# A two-helix minibinder against a Chloroflexota fucose isomerase

The binder covers a mostly helical surface on a fucose isomerase from Chloroflexota, where aromatic and aliphatic side chains lie beside a cluster of charged ones. The sequence shown may be a single domain of the enzyme.

Target: MGIRVFIGGIMQGSRRDGGIDDQNYRDKIAAVLRRHLPAVEILDPWVLYPDSVAYDFERAKRTFFDLTALAGEADVLVAYLPEASMGTAIEMWSAYQTQVPIYTISPLIDNWVVMLLSTQVFPDIPAFAHFVADGGLDTVKCEGNATATG

Starting binder: HLSPEQRRARMAQLQEFYQAAREMKEALEEEIRSGNIDEEEREEAESMAENMQQLMEFLEEAMRELQQ

Folding the sequences together gives this model.
């Protein structure tokens, strides 16, 4: 059974252009994972809840709670944080509490919440890609099993 | 090693996250008390509220350590 990787990140972005934030980062991260971990199961909130931006408050809250629980049940959390996001930080906390390793892609090297919760921080997706290509996630299978027993 | 400006920024980051955790915990507790959720939803809400409480305690300790 392949490892289960949850991709955390902003689904609603900045309002500089008035548009919905670009979700291309999720595709890039997924491609890196599939290239180097052919059996990986990717848990992507954008794929699981593609209409969530349009949800009313009650449904959005339920979706967030479901995603937060899912983040704590994964084998790995990959968090994409180009800017601070409270939703993503709470997903990281859920994973942190269940000892899920957290690999954060963020320029926020001075953000103390990011530093405290992350197993390792990468400045960008290419840096994370290099880490995965070098076998950085190979040990997670053992840690994922330990998390399941723990 | 930490400049006063860096310490202030880190404190603000911790306080902001603490406020978010507190607000979520309070909303979950209100939903549980309202009774408009089934038993499965209640269990999930209780677990999340407990997680938010533990997050608040984690952040309080981080804030204490930041102040030395």
């Amino acid at each position: 059974m392949g490892i289960r990787v949850f991709i955390g990140g902003i689904m609603q972005g900045s309002r500089r252009d008035g548009g919905i934030d670009d979700q291309n980062y999720r595709d890039k991260i997924a491609a890196v994972l599939r290239r180097h971990l052919p059996a990986v199961e990717i848990l992507d909130p954008w794929v699981l809840y593609p209409d969530s931006v349009a949800y009313d408050f009650e449904r959005a809250k339920r979706t967030f709670f479901d995603l937060t629980a899912l983040a704590g049940e994964a084998d790995v959390l990959v968090a994409y944080l180009p800017e601070a996001s409270m939703g993503t930080a709470i997903e990281m906390w859920s994973a942190y509490q269940t000892q899920v390793p957290i690999y954060t892609i963020s320029p926020l090297i001075d953000n103390w919440v990011v530093m405290l919760l992350s197993t390792q921080v990468f400045p960008d997706i290419p840096a994370f890609a290099h880490f995965v290509a070098d076998g950085g996630l190979d040990t997670v299978k053992c840690e994922g099993n330990a998390t399941a027993t723990g | 090693h930490l400049s006063p400006e860096q310490r202030r920024a880190r404190m603000a980051q911790l306080q902001e996250f603490y406020q978010a955790a507190r607000e979520m915990k309070e909303a979950l507790e209100e939903e549980i008390r309202s009774g408009n959720i089934d038993e499965e939803e209640r269990e999930e809400a209780e677990s999340m509220a407990e997680n938010m409480q533990q997050l608040m305690e984690f952040l309080e300790e981080a804030m204490r350590e930041l102040q030395q």

All structures and binding effects here are model predictions, and none is an experimental result. Each variant is compared with the baseline, the best design so far, which is initially the 68-residue starting binder. Substitutions always refer to the binder.

## Around the target's W93 and W112

The variant with F17M and L55S is predicted to be a much weaker binder. In the baseline, F17 on helix 1 rests against target M86, A89 and V113, while L55 on helix 2 meets target W93. The variant cannot be placed reliably, so its contacts are unknown. Losing an aromatic ring and exchanging leucine for a small polar residue could each cost nonpolar packing.

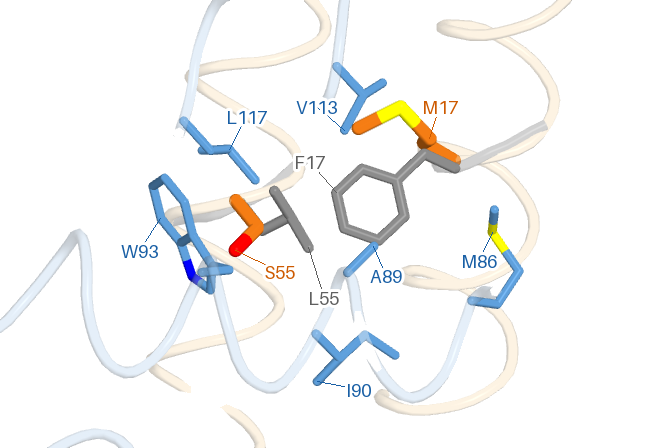
F17M and L55S overlaid on the baseline pose, with old side chains gray, new ones orange and target residues, including M86, W93 and V113, blue. Here and below, any dashes link polar atoms that lie close in one sampled model; a bond that most other predictions lack is treated as absent in the text.

For E41D with F58L, the predicted outcome is a large loss. Binder E41 starts in a salt bridge with target R62, and binder F58 lies against target W93, Y96 and L117. No dependable pose emerges. Aspartate keeps the charge with less reach, and leucine offers less surface than a ring, so either may contribute.

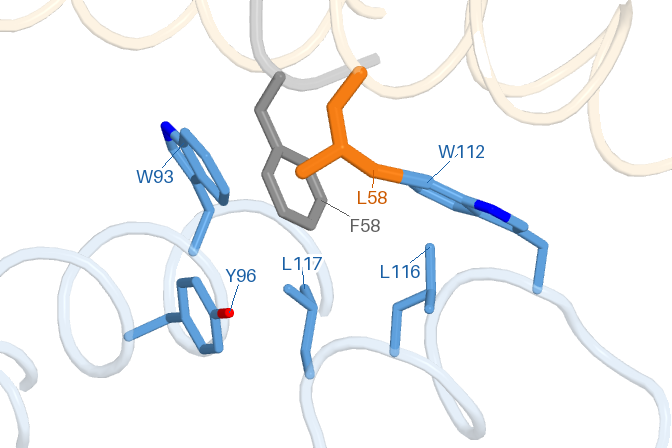
F58L beside target W93, Y96, L116 and L117.

Under N51H and F58Q, predicted affinity goes down sharply. Binder N51 has a backbone hydrogen bond with target W93 in the baseline, but the variant's placement is uncertain. Polar glutamine seems poorly suited to the nonpolar patch under binder F58, although the histidine could share the blame.

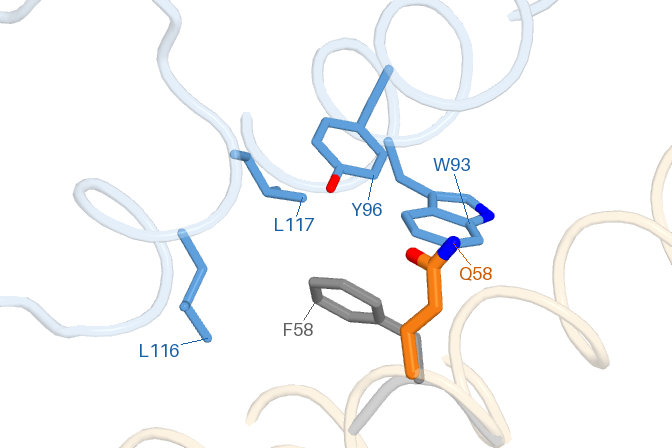
F58Q overlaid on the baseline pose, near target W93, Y96 and L117.

With R10W and N51V present, the binder's hold is expected to loosen. Binder R10 originally lies against target W112, a pairing that suits arginine's long, flat-ended side chain. Tryptophan is bulkier, and valine at 51 is less comfortable in a helix, but without a credible pose neither explanation can be checked.

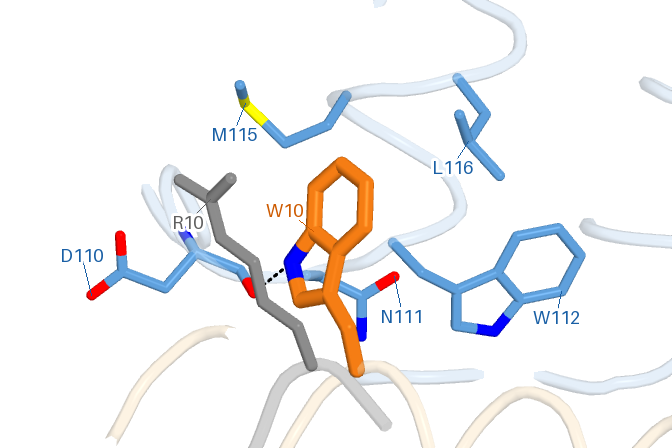
R10W near target N111, W112 and L116.

## The nonpolar floor and its polar edges

The M52F variant is a weaker binder in the model. Binder M52, on helix 2, contacts target I90 in the baseline. The model finds no convincing position for the variant; perhaps a flexible methionine fits a space that a rigid ring does not.

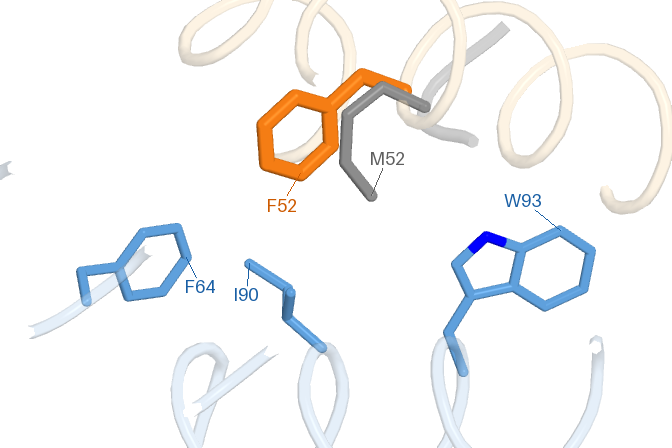
M52F among target F64, I90 and W93.

The computed result of Q13E with L28D is a loss. On helix 1 of the baseline, Q13 touches target N111 and hydrogen-bonds to the backbone of target W112, while L28 rests on target F65. The new arrangement is unresolved. Glutamate gives up glutamine's hydrogen-bond donor, and aspartate replaces a nonpolar contact with a charge, both plausible costs.

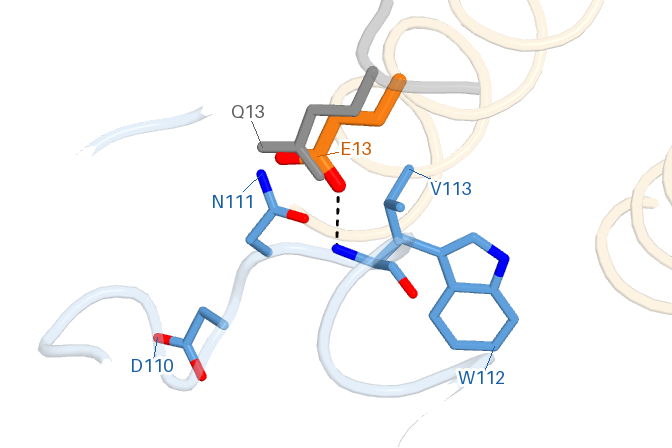
Q13E beside target D110, N111 and W112.

Under M24E, modelled affinity falls steeply. Binder M24 reaches from helix 1 to target F64 and I90, and the glutamate variant has no trustworthy pose. This baseline may depend on methionine to cover those two hydrophobic residues.

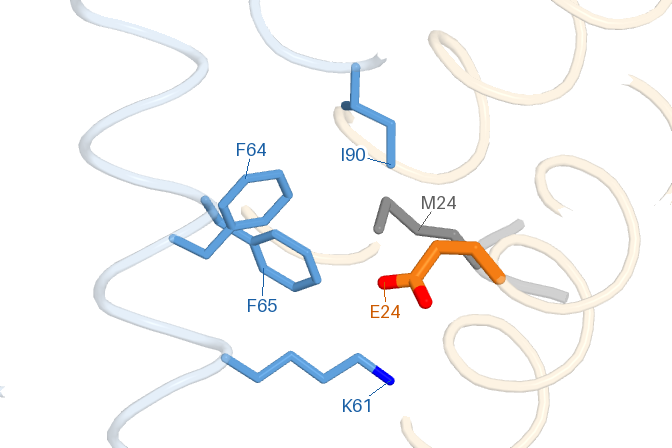
M24E near target K61, F64, F65 and I90.

When E41D and N51D are combined, the hold is predicted to loosen. They alter the binder residues that pair with target R62 and W93, respectively. Shortening the first acid could strain the salt bridge, and the second places a charge near an aromatic ring, but the complex is too uncertain to tell which matters.

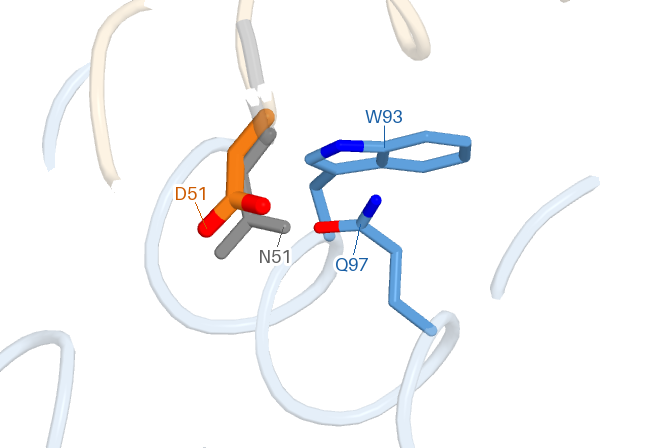
N51D beside target W93 and Q97.

A variant carrying F17L and M52W is expected to bind far more weakly. It shrinks the binder side chain facing target M86, A89 and V113 and enlarges the one facing target I90. No reliable pose results. Both new residues are hydrophobic, which suggests that shape matters too. None of the substitutions so far is carried forward.

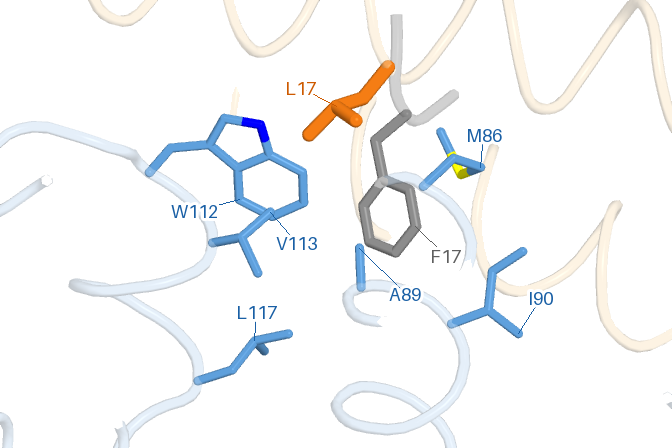
F17L near target M86, A89 and V113.

## The patch around target M86, I90 and W93

For L55I, the predicted effect on engagement is a large loss. The baseline leucine contacts target W93, whereas the isoleucine variant cannot be positioned with confidence. The two side chains are isomers, so the likely difficulty is isoleucine's branch next to the backbone, which changes its reach and suits a helix less well.

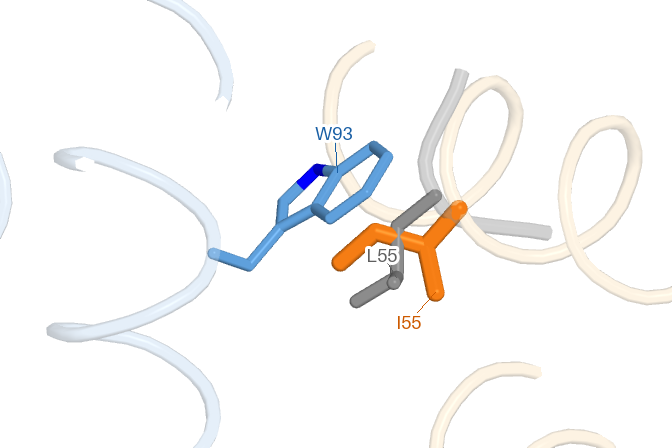
L55I beside target W93.

Under E41L and L55F, predicted affinity goes up substantially, and this variant becomes the baseline. Binder L41 trades the salt bridge for packing against target R62 and F65. Binder F55 keeps target W93 and also reaches M86 and L117, so the ring appears to span a patch that leucine only partly covers.

Elsewhere, binder M48 gains target F64 and I90, and binder F17 leaves target M86. The like-charge approach to target E58 passes from binder E31 to D38. This variant alone cannot divide the credit between its substitutions.

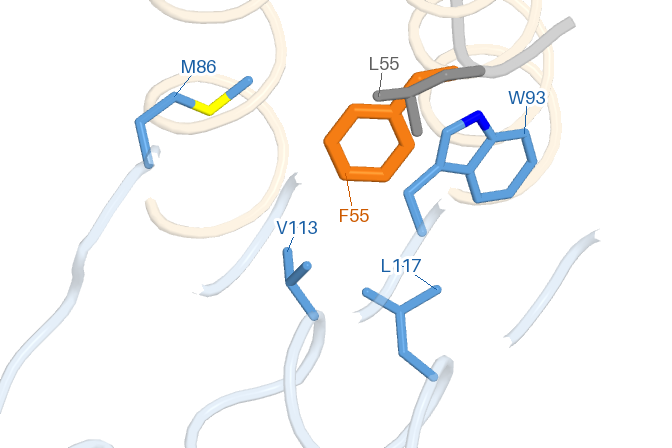
L55F among target M86, W93, V113 and L117.

With M24E added to this baseline, the hold is expected to tighten, and the substitution is kept. Binder residue 24 leaves target F64 and I90 and lies against M86, while binder D38 gains a backbone hydrogen bond with target E58.

The same substitution was strongly unfavorable in the starting design. Possibly binder M48, which took up target F64 and I90 in the previous variant, makes M24 dispensable. The contacts do not clearly explain why glutamate is an actual gain, but they illustrate how a substitution's surroundings can change.

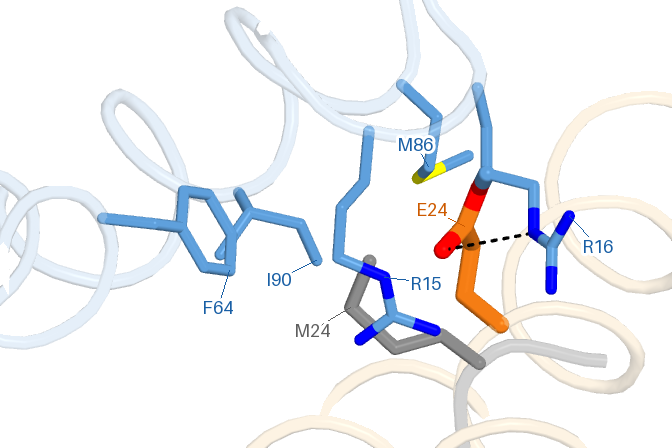
M24E near target R15, R16, F64, M86 and I90.

## Helix 1 beside the target's W112

The variant with L14F and E40L is a much weaker binder by prediction. Binder F14 retains leucine's contacts with target W112 and V113 and adds L116, and binder Q13 gains a hydrogen bond to the backbone of target D110. However, binder E40 forms a salt bridge with target R62 in this baseline, and L40 only grazes that arginine. The lost charge pair may outweigh the additions, or the ring may itself fit poorly.

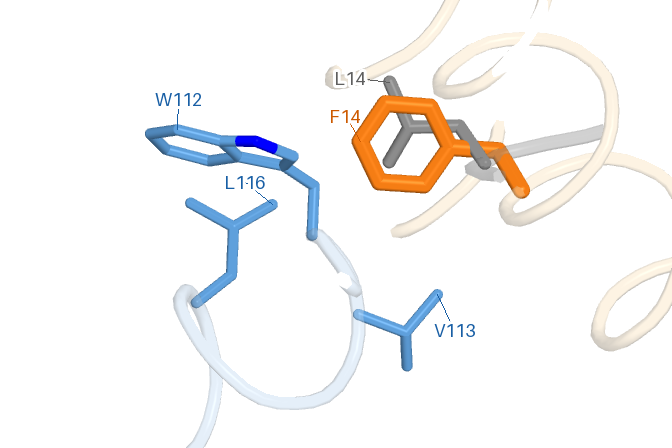
L14F against target W112, V113 and L116.

The modelled outcome of L14F with A21K is a large loss. Binder A21 sits against target M86, where a long, charged lysine could be hard to accommodate. The variant has no well-defined pose. Both variants containing F14 fare badly, which casts suspicion on it without isolating it, and neither is kept.

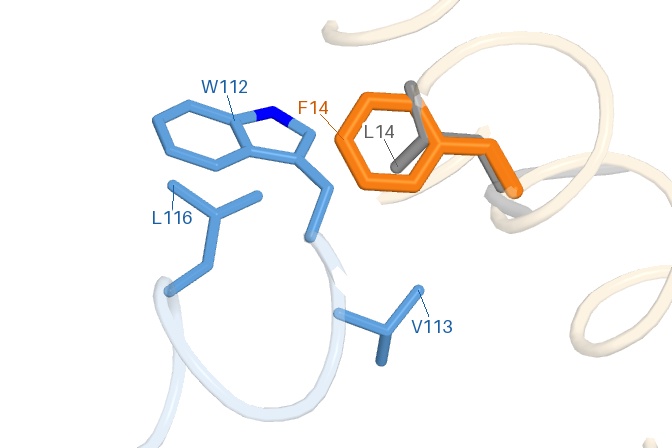
L14F overlaid on the baseline pose, near target W112, V113 and L116.

## Along helix 2

Under N51L, computed affinity goes up, and the substitution joins the baseline. Binder N51 had side-chain hydrogen bonds to target W93 and Q97. Leucine gives these up, keeps the backbone hydrogen bond with W93, and settles against target I90, W93 and S94. Binder Q54 also comes to rest on that tryptophan, while binder D38 loses its hydrogen bond with target E58.

Nonpolar packing seems worth more here than the side-chain hydrogen bonds. Histidine, valine and aspartate appeared at 51 only in unfavorable pairs, so their individual effects remain unknown.

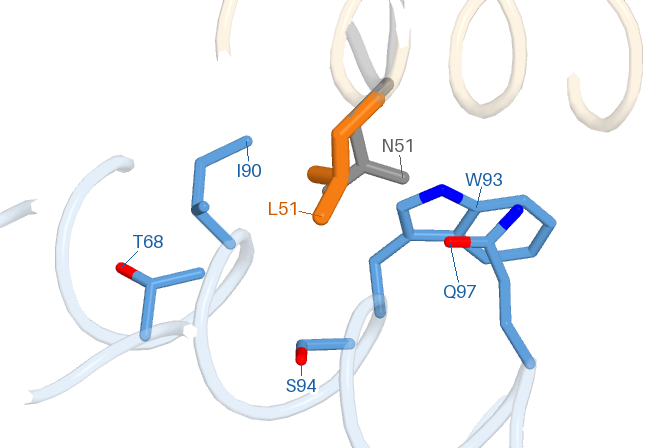
N51L among target I90, W93, S94 and Q97.

Given L28V and A45V, the hold is predicted to loosen, so neither is kept. Both binder positions touch target F65 in the baseline. V45 still does, but the shorter V28 makes no lasting contact with the target. The salt bridge to target R62 shifts from binder E40 to D38, and binder L51 loses target I90. Lost reach at 28 is a plausible cause, though extra bulk at 45 could also disturb the fit.

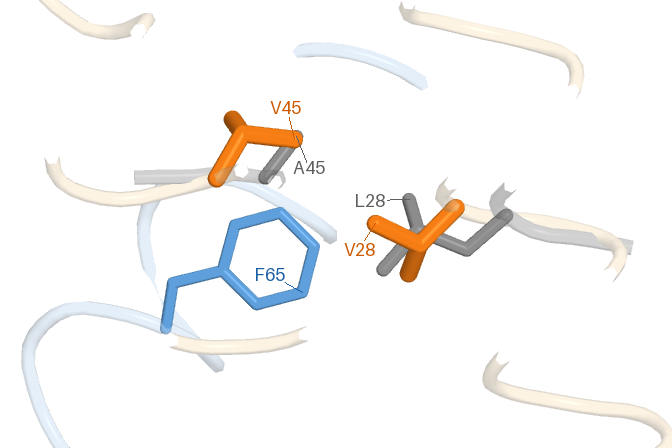
L28V and A45V around target F65.

The F55L variant is predicted to be a far weaker binder and is set aside. Leucine retains target W93 but loses M86 and L117. Binder F17 and A20 pick up target M86, and binder M52 picks up I90, while binder L14, E31 and L51 lose target V113, F57 and I90, respectively. Because only position 55 changes, this reversal is direct evidence that the model depends on the ring there.

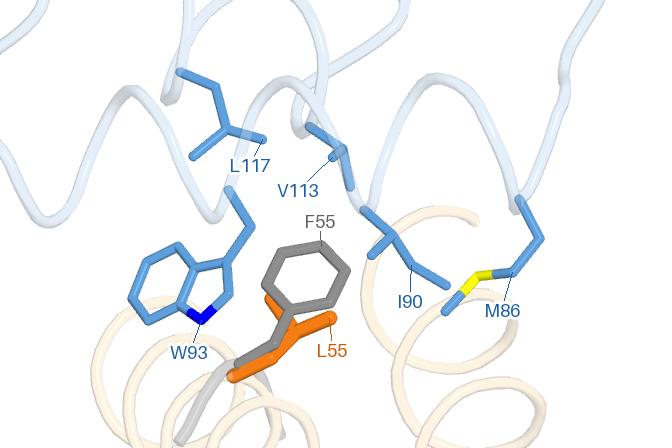
F55L near target M86, W93 and L117.

For L41E with F55I, the expected outcome is a large loss, and the baseline stands. Binder L41 had lain against target R62, and binder F55 against target M86, W93 and L117. No secure pose remains to show whether glutamate recovers its salt bridge. Removing the ring is probably enough to hurt, so this variant says little about position 41.

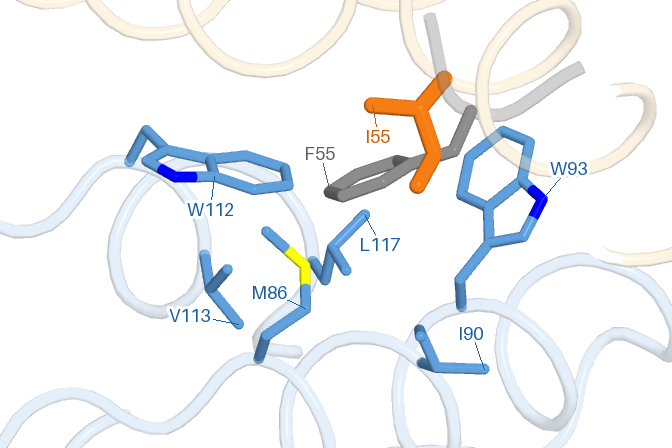
F55I near target M86, W93 and L117.

## What this surface wants

The best design carries M24E, E41L, N51L and L55F. It is predicted to bind far better than the starting design, with a confidently modelled interface.

Final binder: HLSPEQRRARMAQLQEFYQAAREEKEALEEEIRSGNIDEELREEAESMAELMQQFMEFLEEAMRELQQ

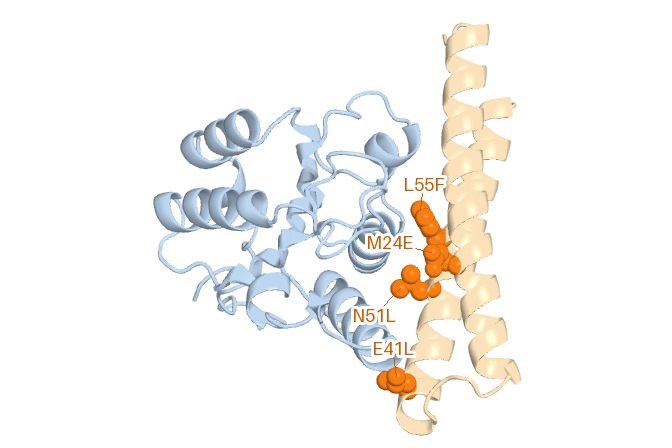
The final complex, with the target pale blue, the binder pale orange and side chains that differ from the start shown as orange spheres.

The predictions favor broad nonpolar coverage around target W93. The clearest preferences are phenylalanine at binder position 55, spanning target M86, W93 and L117, and leucine at 51, against target I90, W93 and S94. Paired substitutions also suggest keeping binder F58 by target Y96 and L117, and binder F17 by target A89 and V113.

Binder L28, A45, M48 and M52 provide aliphatic cover for target F64 and F65, while binder R10 and L14 lie against target W112. At the edges, the favored design retains salt bridges from binder E31 to target K61 and from binder E40 to target R62, plus hydrogen bonds from binder Q13 and Q54. Leucine at 41 is compatible with this interface, but its own contribution is untested. Glutamate at 24 is favored only with L41 and F55 already present.

The predictions argue against smaller or beta-branched residues at binder position 55 and an aromatic ring at 52. More tentatively, they discourage shortening 28, enlarging 14 or 21, removing the acid at 40, and giving up the rings at 17 and 58.